# A minibinder on the helices of a Blautia protein

The surface this binder covers is mostly helical, with leucines and other nonpolar side chains interspersed with polar and charged ones. It belongs to the large polyvalent protein-associated domain-containing protein of an unclassified Blautia, and the sequence used may be a single domain of it.

Target sequence: MSKFTVMYKSTNSMYLNVEADSLEEAKETAENTDGGEFINAGSGDWEYDYTEDENGNVIDTGNNDFLREQLKELQADLLDMSDKELVECRSLLLERINWCMTAILES

Starting binder, 74 residues: SNRKLIEKKKKEGLEILKEAGITGEVTNLKEYKKILIDALELAIENIEDFSAIMEGAKVKLAKYDPDFEKYLPN

The two are predicted to dock like this:
């Protein structure tokens, strides 16, 4: 049995009700207000971030999930293609494959 | 992750392939399609090995698509 740390993230939205003589002044007031004064407006999506092994090494990231989804889309498109469409779209398919290969190098 | 950087690389890759021009004809479309589908399935299940899997697929595809080797890094 292996132990993993699986990290997730979300964005929390907060607001402040401000009375001011202008938009600029209201934004300045909020910027100078302690974060504890803000009111919770709810959380964004709960998203996978990365996985660490027992030693704290990052062994998987959300980029891998993104690439998996891109490959699934490519596979689905390919499965739906007729022979004529495959011939016509061959260069596009090769471009998508090449893009996926280069994108891994930038993660 | 950096989705802005990934989208930039996607656009650059498409531009490079358009300039290279892929002009050969594919022989045996059924086998060509099967090789790609099998390679994609394996890569989806083993994403960390994607590059090695697709390099192996490129070798197989060269038999049916003589221009394929021309546009892929070694």
């Amino acid at each position: 049995m292996s132990k993993f740390t699986v990290m997730y993230k979300s964005t929390n939205s907060m607001y402040l009700n401000v009375e001011a003589d202008s938009l600029e002044e209201a934004k300045e007031t909020a910027e100078n207000t302690d974060g504890g004064e803000f009111i919770n407006a709810g959380s964004g999506d709960w998203e996978y971030d990365y996985t660490e092994d027992e030693n704290g090494n990052v062994i998987d990231t959300g980029n891998n999930d993104f690439l998996r989804e891109q490959l699934k889309e490519l596979q689905a498109d390919l499965l739906d293609m007729s022979d004529k469409e495959l011939v016509e779209c061959r260069s596009l398919l090769l471009e998508r494959i090449n893009w996926c290969m280069t994108a891994i190098l930038e993660s | 992750s950096n989705r802005k950087l990934i989208e930039k690389k996607k656009k650059e890759g498409l531009e490079i392939l358009k300039e290279a021009g892929i002009t050969g004809e594919v022989t045996n479309l059924k086998e060509y399609k099967k090789i790609l589908i099998d390679a994609l399935e394996l890569a989806i299940e083993n994403i960390e090995d994607f590059s090695a899997i697709m390099e192996g697929a490129k070798v197989k595809l060269a038999k049916y698509d003589p221009d394929f080797e021309k546009y892929l890094p070694n």

Every structure here is computed, and every binding outcome is inferred from those structures rather than measured. Each mutant makes substitutions in the current lead, the best binder so far.

## 1. Positions 36 and 44

Would L to K at position 36 and I to V at position 44 hurt the binder's grip? Yes, predicted binding is far weaker, and both are dropped.

In the binder's second helix, L36 rests against target L78, and I44 against target L71 and K72. The mutant has no reliable placement on the target. Lysine brings charge to a nonpolar contact and valine shortens a side chain, so either could be responsible.

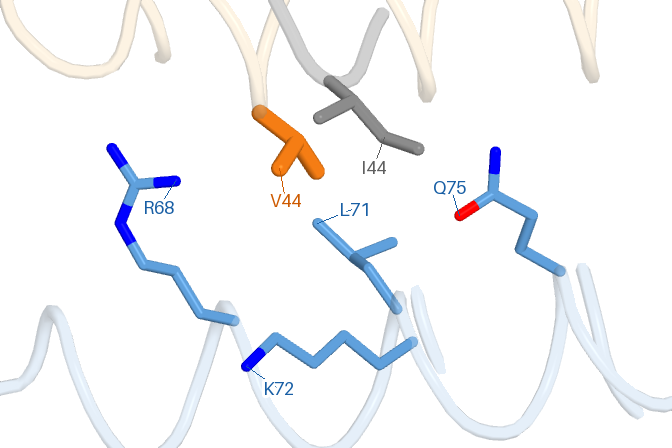
I to V at position 44, with the old side chain gray, the new one orange, and target R68, L71, K72 and Q75 blue. In every panel, a dashed line is a polar contact in that particular model; the description keeps to bonds found in a majority of the models.

## 2. Positions 33 and 47

Is K to N at position 33 with I to Y at position 47 a gain, a loss or neutral? It is a large predicted loss, so the current lead stays.

Binder K33 lies along target L78 and L79 and hydrogen bonds to the backbone of target L78 and M81. The binder's loop residue I47 meets target N64, L67 and R68. The mutant's docking is uncertain. Asparagine may be too short to reach that backbone, or tyrosine too bulky for its site.

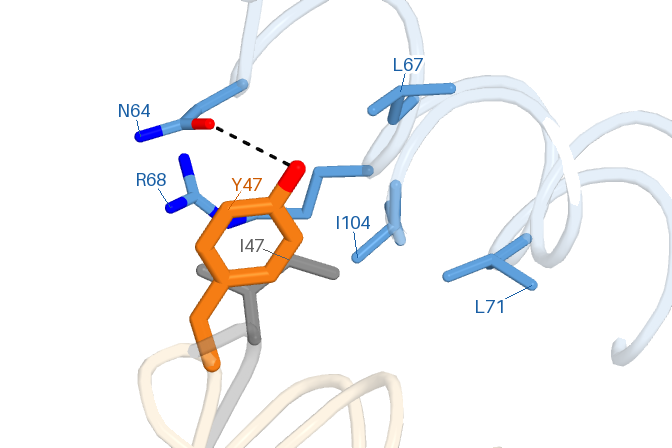
I to Y at position 47, beside target N64, L67 and R68.

## 3. Positions 9 and 40

With K to F at position 9 and L to K at position 40, would the binder hold on more firmly? No, it is predicted to hold far less firmly, and neither is kept.

Binder K9 has no consistent partner, whereas binder L40 sits against target L74 and Q75. No dependable complex emerges for the mutant. Burying a charge at 40 is the likelier cause, though it is not tested alone.

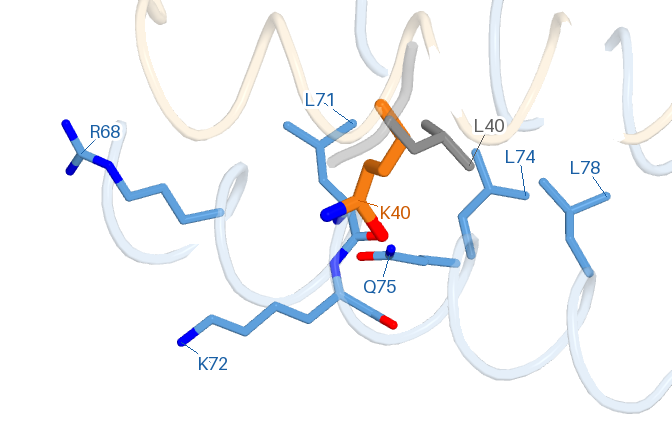
L to K at position 40, beside target L71, L74, Q75 and L78.

## 4. Position 6

Does binding get better or worse with I to L at position 6? Most likely neither, by the prediction, and the current lead stands.

I6, in the binder's first helix, makes no lasting contact, while leucine reaches target W99. This nonpolar contact apparently adds little.

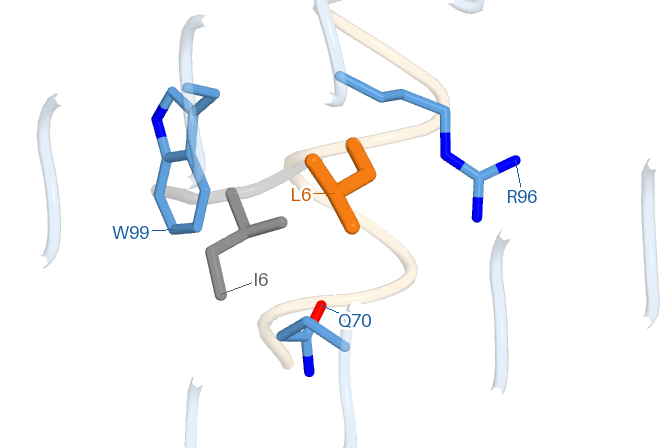
I to L at position 6, with the old binder overlaid on the new pose near target Q70, R96 and W99.

## 5. Positions 17 and 29

Would L to R at position 17 and L to S at position 29 loosen the grip? No, predicted binding holds steady, and neither is adopted.

Binder L29 touches target D83, L86 and V87, of which the smaller serine keeps only D83. Arginine at 17 reaches target E85 and C89, where leucine had no regular partner. Binder I6 and K9 pick up target Q70 and W99, and binder K10 forms a salt bridge with target E73. These gains may offset the lost packing.

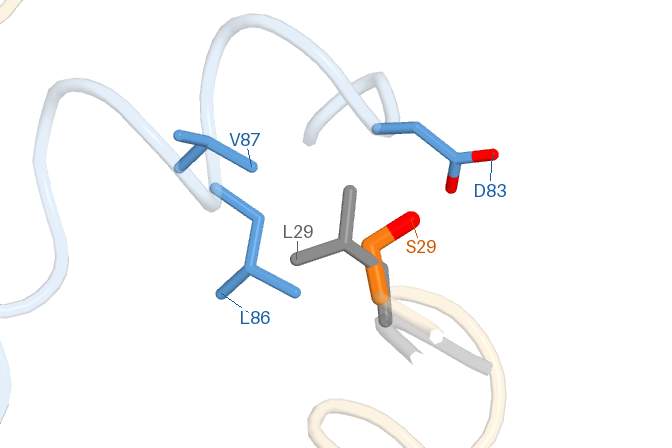
L to S at position 29, beside target D83, L86 and V87.

## 6. Positions 3 and 17

Gain, loss or neutral: which describes R to K at position 3 with L to V at position 17? Neutral is the prediction, leaving the current lead in place.

Neither first-helix position engages the target consistently, before or after. Each also keeps its character, positive at 3 and nonpolar at 17.

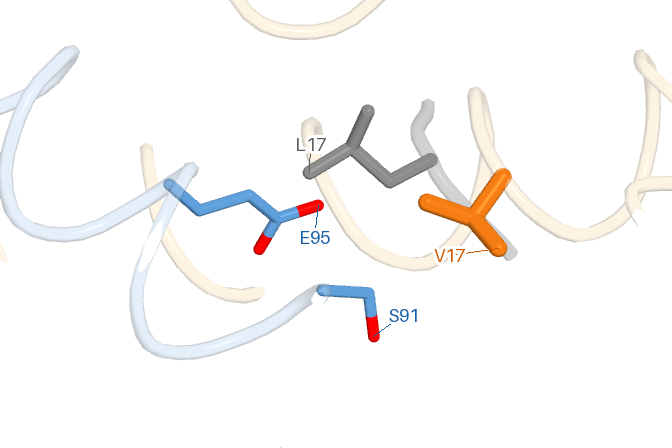
L to V at position 17, with the old binder overlaid on the new pose near target S91 and E95.

## 7. Positions 13 and 47

Given G to L at position 13 and I to P at position 47, would the binder hold more firmly? No, far less firmly in the prediction, so both are discarded.

Binder G13 has no regular target partner, while binder I47 lies against target N64, L67 and R68. The mutant cannot be placed with confidence. Leucine could crowd the first helix's surroundings, or proline could constrain the loop, and this pair cannot distinguish the two.

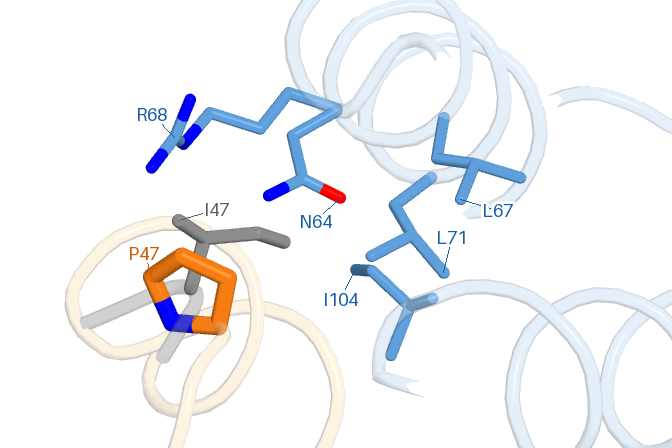
I to P at position 47, beside target N64, L67, R68, L71 and I104.

## 8. Positions 17 and 18

Is binding better or worse after L to A at position 17 and K to R at position 18? Probably neither, as modelled, and the current lead remains.

Binder A17 only grazes target S91, and position 18 stays disengaged. Binder K9 gains target W99, and binder K10 hydrogen bonds to target Q70 but nears the like charge of target R96. Binder I37 loses its backbone hydrogen bond to target Q75. These changes plausibly cancel.

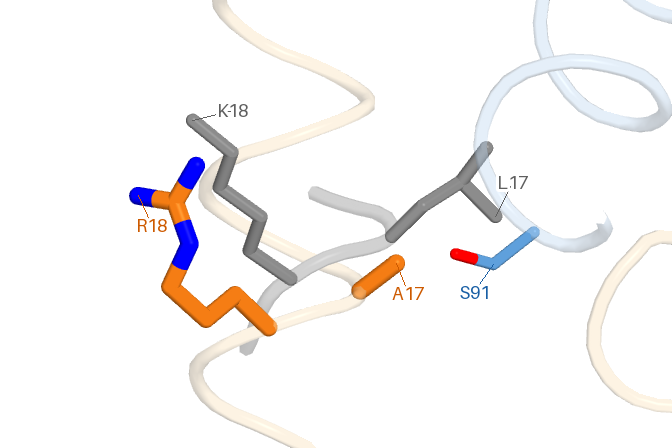
L to A at position 17 and K to R at position 18, with the old binder overlaid on the new pose near target S91.

## 9. Positions 29 and 55

Would L to I at position 29 and E to A at position 55 hurt the grip? No, they are predicted to improve it, and this mutant becomes the current lead.

Binder I29 keeps leucine's partners, target D83, L86 and V87. Position 55, in the third helix, has none in either form. Salt bridges appear from binder K30 to target D83 and binder K10 to target E73. Binder K9 gains target W99, while binder F68 slips from target L94. Isoleucine may adjust the seating, or alanine may steady its helix, but neither is isolated.

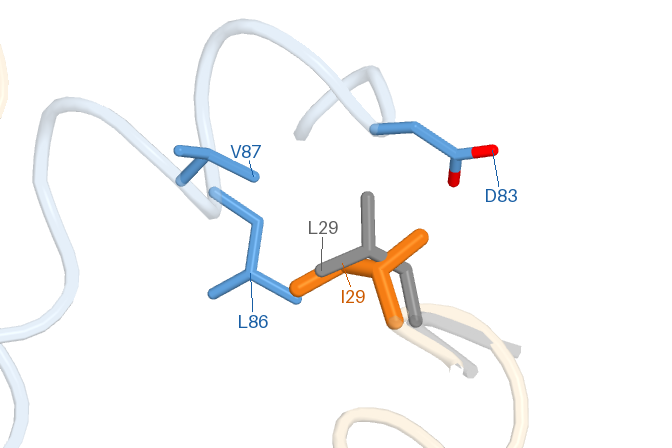
L to I at position 29, beside target D83, L86 and V87.

## 10. Positions 14 and 73

Does L to R at position 14 with P to L at position 73 count as gain, loss or neutral? It is a predicted loss, and both are left behind.

In the current lead, binder L14 meets target L92, and P73, in the binder's tail, meets target N98. Neither replacement keeps a contact. Hydrogen bonds from binder E41 to target Q75 and binder N74 to target N98 vanish, and binder Y71 leaves target E95, though binder F68 regains target L94. Arginine may suit a leucine neighbor poorly, and proline's rigidity may help position the tail.

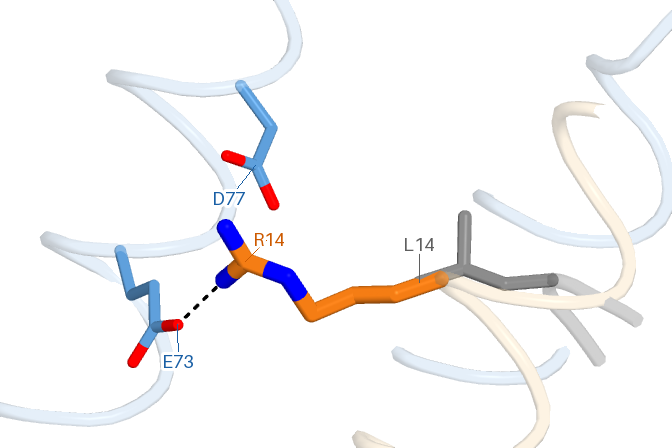
L to R at position 14, with the old binder overlaid on the new pose near target E73 and D77.

## 11. Positions 51 and 68

With S to L at position 51 and F to A at position 68, would the hold be firmer? Yes, it is predicted to be firmer, and both enter the current lead.

Binder S51 only brushes target M101, whereas leucine settles against target M101 and L105, a good nonpolar match. In the fourth helix, binder F68 skims target R90 and L94, while alanine sits against L94. The pose shifts: binder N2, K30 and F50 gain packing with target L105, D83 and L67 respectively, as binder I6, K9 and K10 leave target F66, W99 and E73. Either substitution could drive the gain.

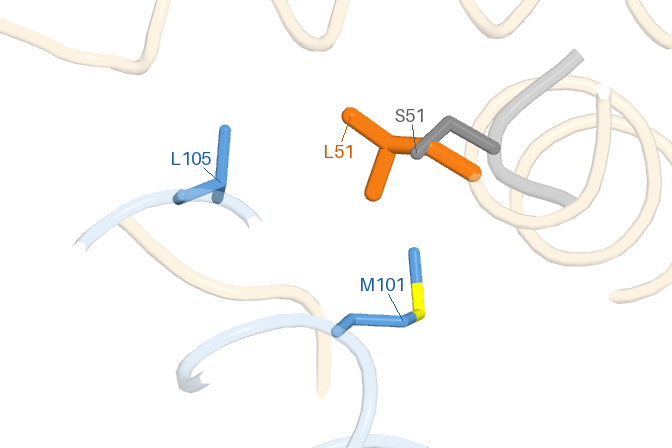
S to L at position 51, beside target M101 and L105.

## 12. Positions 6 and 37

Does binding improve or worsen with I to H at position 6 and I to F at position 37? It is expected to worsen greatly, so neither is retained.

Binder I37 contacts target L78 and L79. Phenylalanine keeps the backbone hydrogen bond to target Q75 but leans on Q75 and L79, leaving L78. Histidine at 6 trades a faint touch of target L105 for T102. Binder N2 loses target L105, binder F50 loses target L67, and binder K30's salt bridge breaks, although binder K33, L36 and I44 gain contacts. The ring may disturb the seating, but the contacts do not explain so large a drop.

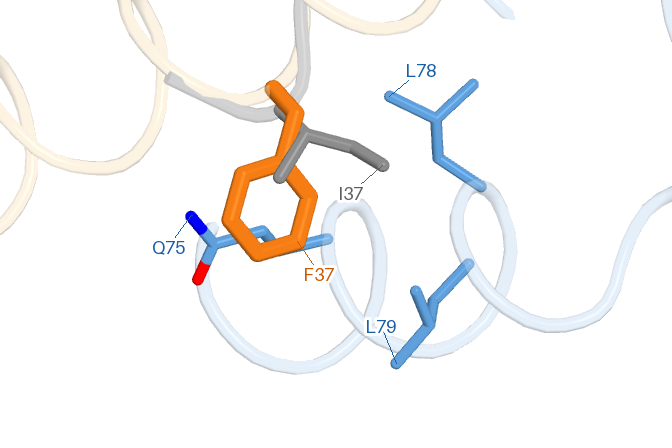
I to F at position 37, beside target Q75, L78 and L79.

## 13. Position 58

Would K to I at position 58 weaken the grip? No, predicted binding improves, and the substitution joins the current lead.

K58, in the binder's third helix, hydrogen bonds to target N98. Isoleucine gives that up for light contact with target L94, I97 and M101, and binder M54 loses target M101. The gain belongs to this substitution alone. With contacts so slight, the reason may be that a nonpolar neighborhood accepts isoleucine more readily than a charge.

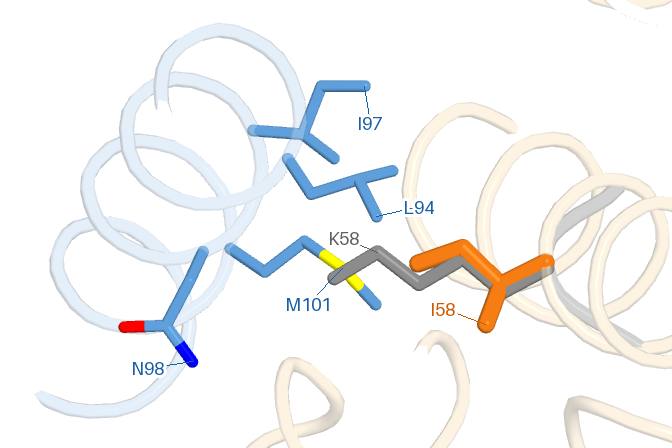
K to I at position 58, beside target L94, I97, N98 and M101.

## 14. Positions 5 and 65

Is L to Y at position 5 with D to E at position 65 a gain, a loss or neutral? It is computed to be neutral, and the current lead stays.

Tyrosine meets target L105 more fully than leucine does. The longer glutamate keeps the salt bridge to target R90 and also rests against it. Binder N2, Y32 and K33 lose packing with target L105, L86 and L79 respectively, perhaps balancing these gains.

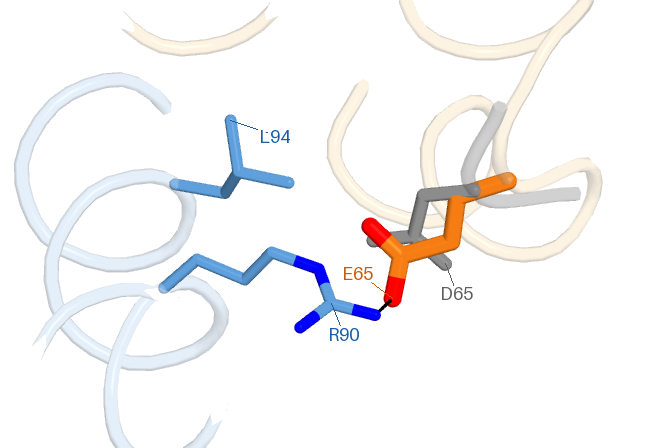
D to E at position 65, beside target R90 and L94.

## 15. Position 71

Given Y to F at position 71, would the binder hold more firmly? No, about as firmly as before in the prediction, so tyrosine remains.

Either ring lies against target S91, L94 and E95, and the backbone hydrogen bond to target N98 persists. The hydroxyl appears dispensable.

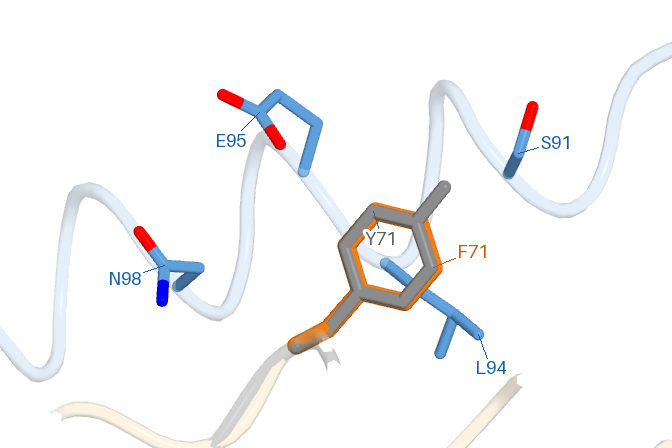
Y to F at position 71, beside target S91, L94, E95 and N98.

## 16. Positions 6 and 9

Does binding get worse or better with I to L at position 6 and K to Q at position 9? Most likely neither, as computed, and neither is carried forward.

Position 6 loses its glancing contact with target L105, and position 9 stays unengaged. Binder N2 also leaves target L105, while binder M54 recovers target M101. The first helix seems peripheral in this pose.

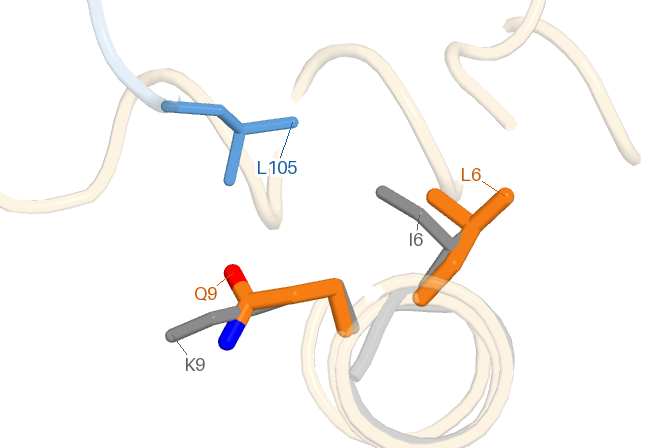
I to L at position 6 and K to Q at position 9, with target L105.

## 17. Position 47

Would I to P at position 47 alone hurt the grip? No, binding is expected to hold steady, and the current lead keeps isoleucine.

Proline retains target N64 and L67 but gives up R68, and binder K33 loses packing with target L79. The loop's tolerance of proline points to G to L at position 13 as the problem in mutant 7, although the surrounding sequence has since changed.

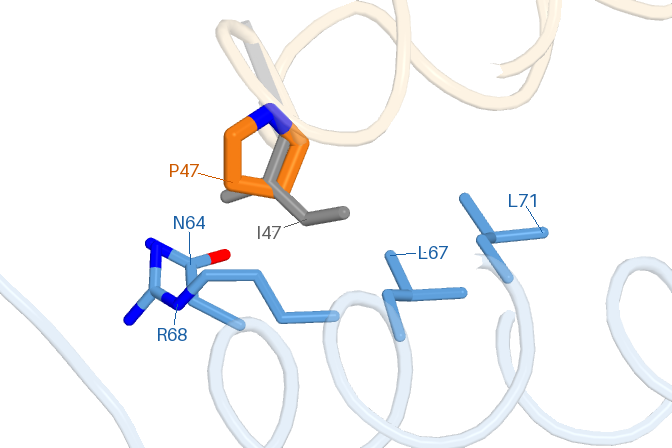
I to P at position 47, beside target N64, L67, R68 and L71.

## What the predictions favor

The best design is mutant 13, predicted to bind far better than the start. It carries L to I at position 29, S to L at 51, E to A at 55, K to I at 58 and F to A at 68.

Its sequence: SNRKLIEKKKKEGLEILKEAGITGEVTNIKEYKKILIDALELAIENIEDFLAIMAGAIVKLAKYDPDAEKYLPN

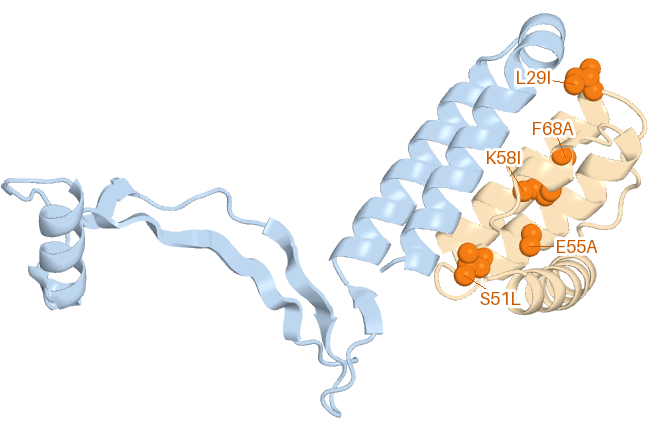
The final complex, with the target pale blue, the binder pale orange and side chains that differ from the start as orange spheres.

The predictions favor an aliphatic face on the binder's second helix: I29 against target L86 and V87, and L36, I37, L40 and I44 along target L71, L74, L78 and L79. In the third helix they favor nonpolar residues at 50, 51, 54 and 58, facing the patch around target I97, M101, I104 and L105. Either tyrosine or phenylalanine serves at 71, beside target L94.

Polar contacts border this core. Binder K33 reaches the target backbone, binder E41 hydrogen bonds to target Q75, binder K30 pairs with target D83, and either acid at 65 pairs with target R90.

The cautions come from paired substitutions, so each is tentative. The predictions disfavor lysine at 36 or 40, a short side chain at 33, a bulky ring at 37, leucine in place of glycine at 13, and losing binder L14 and P73 together.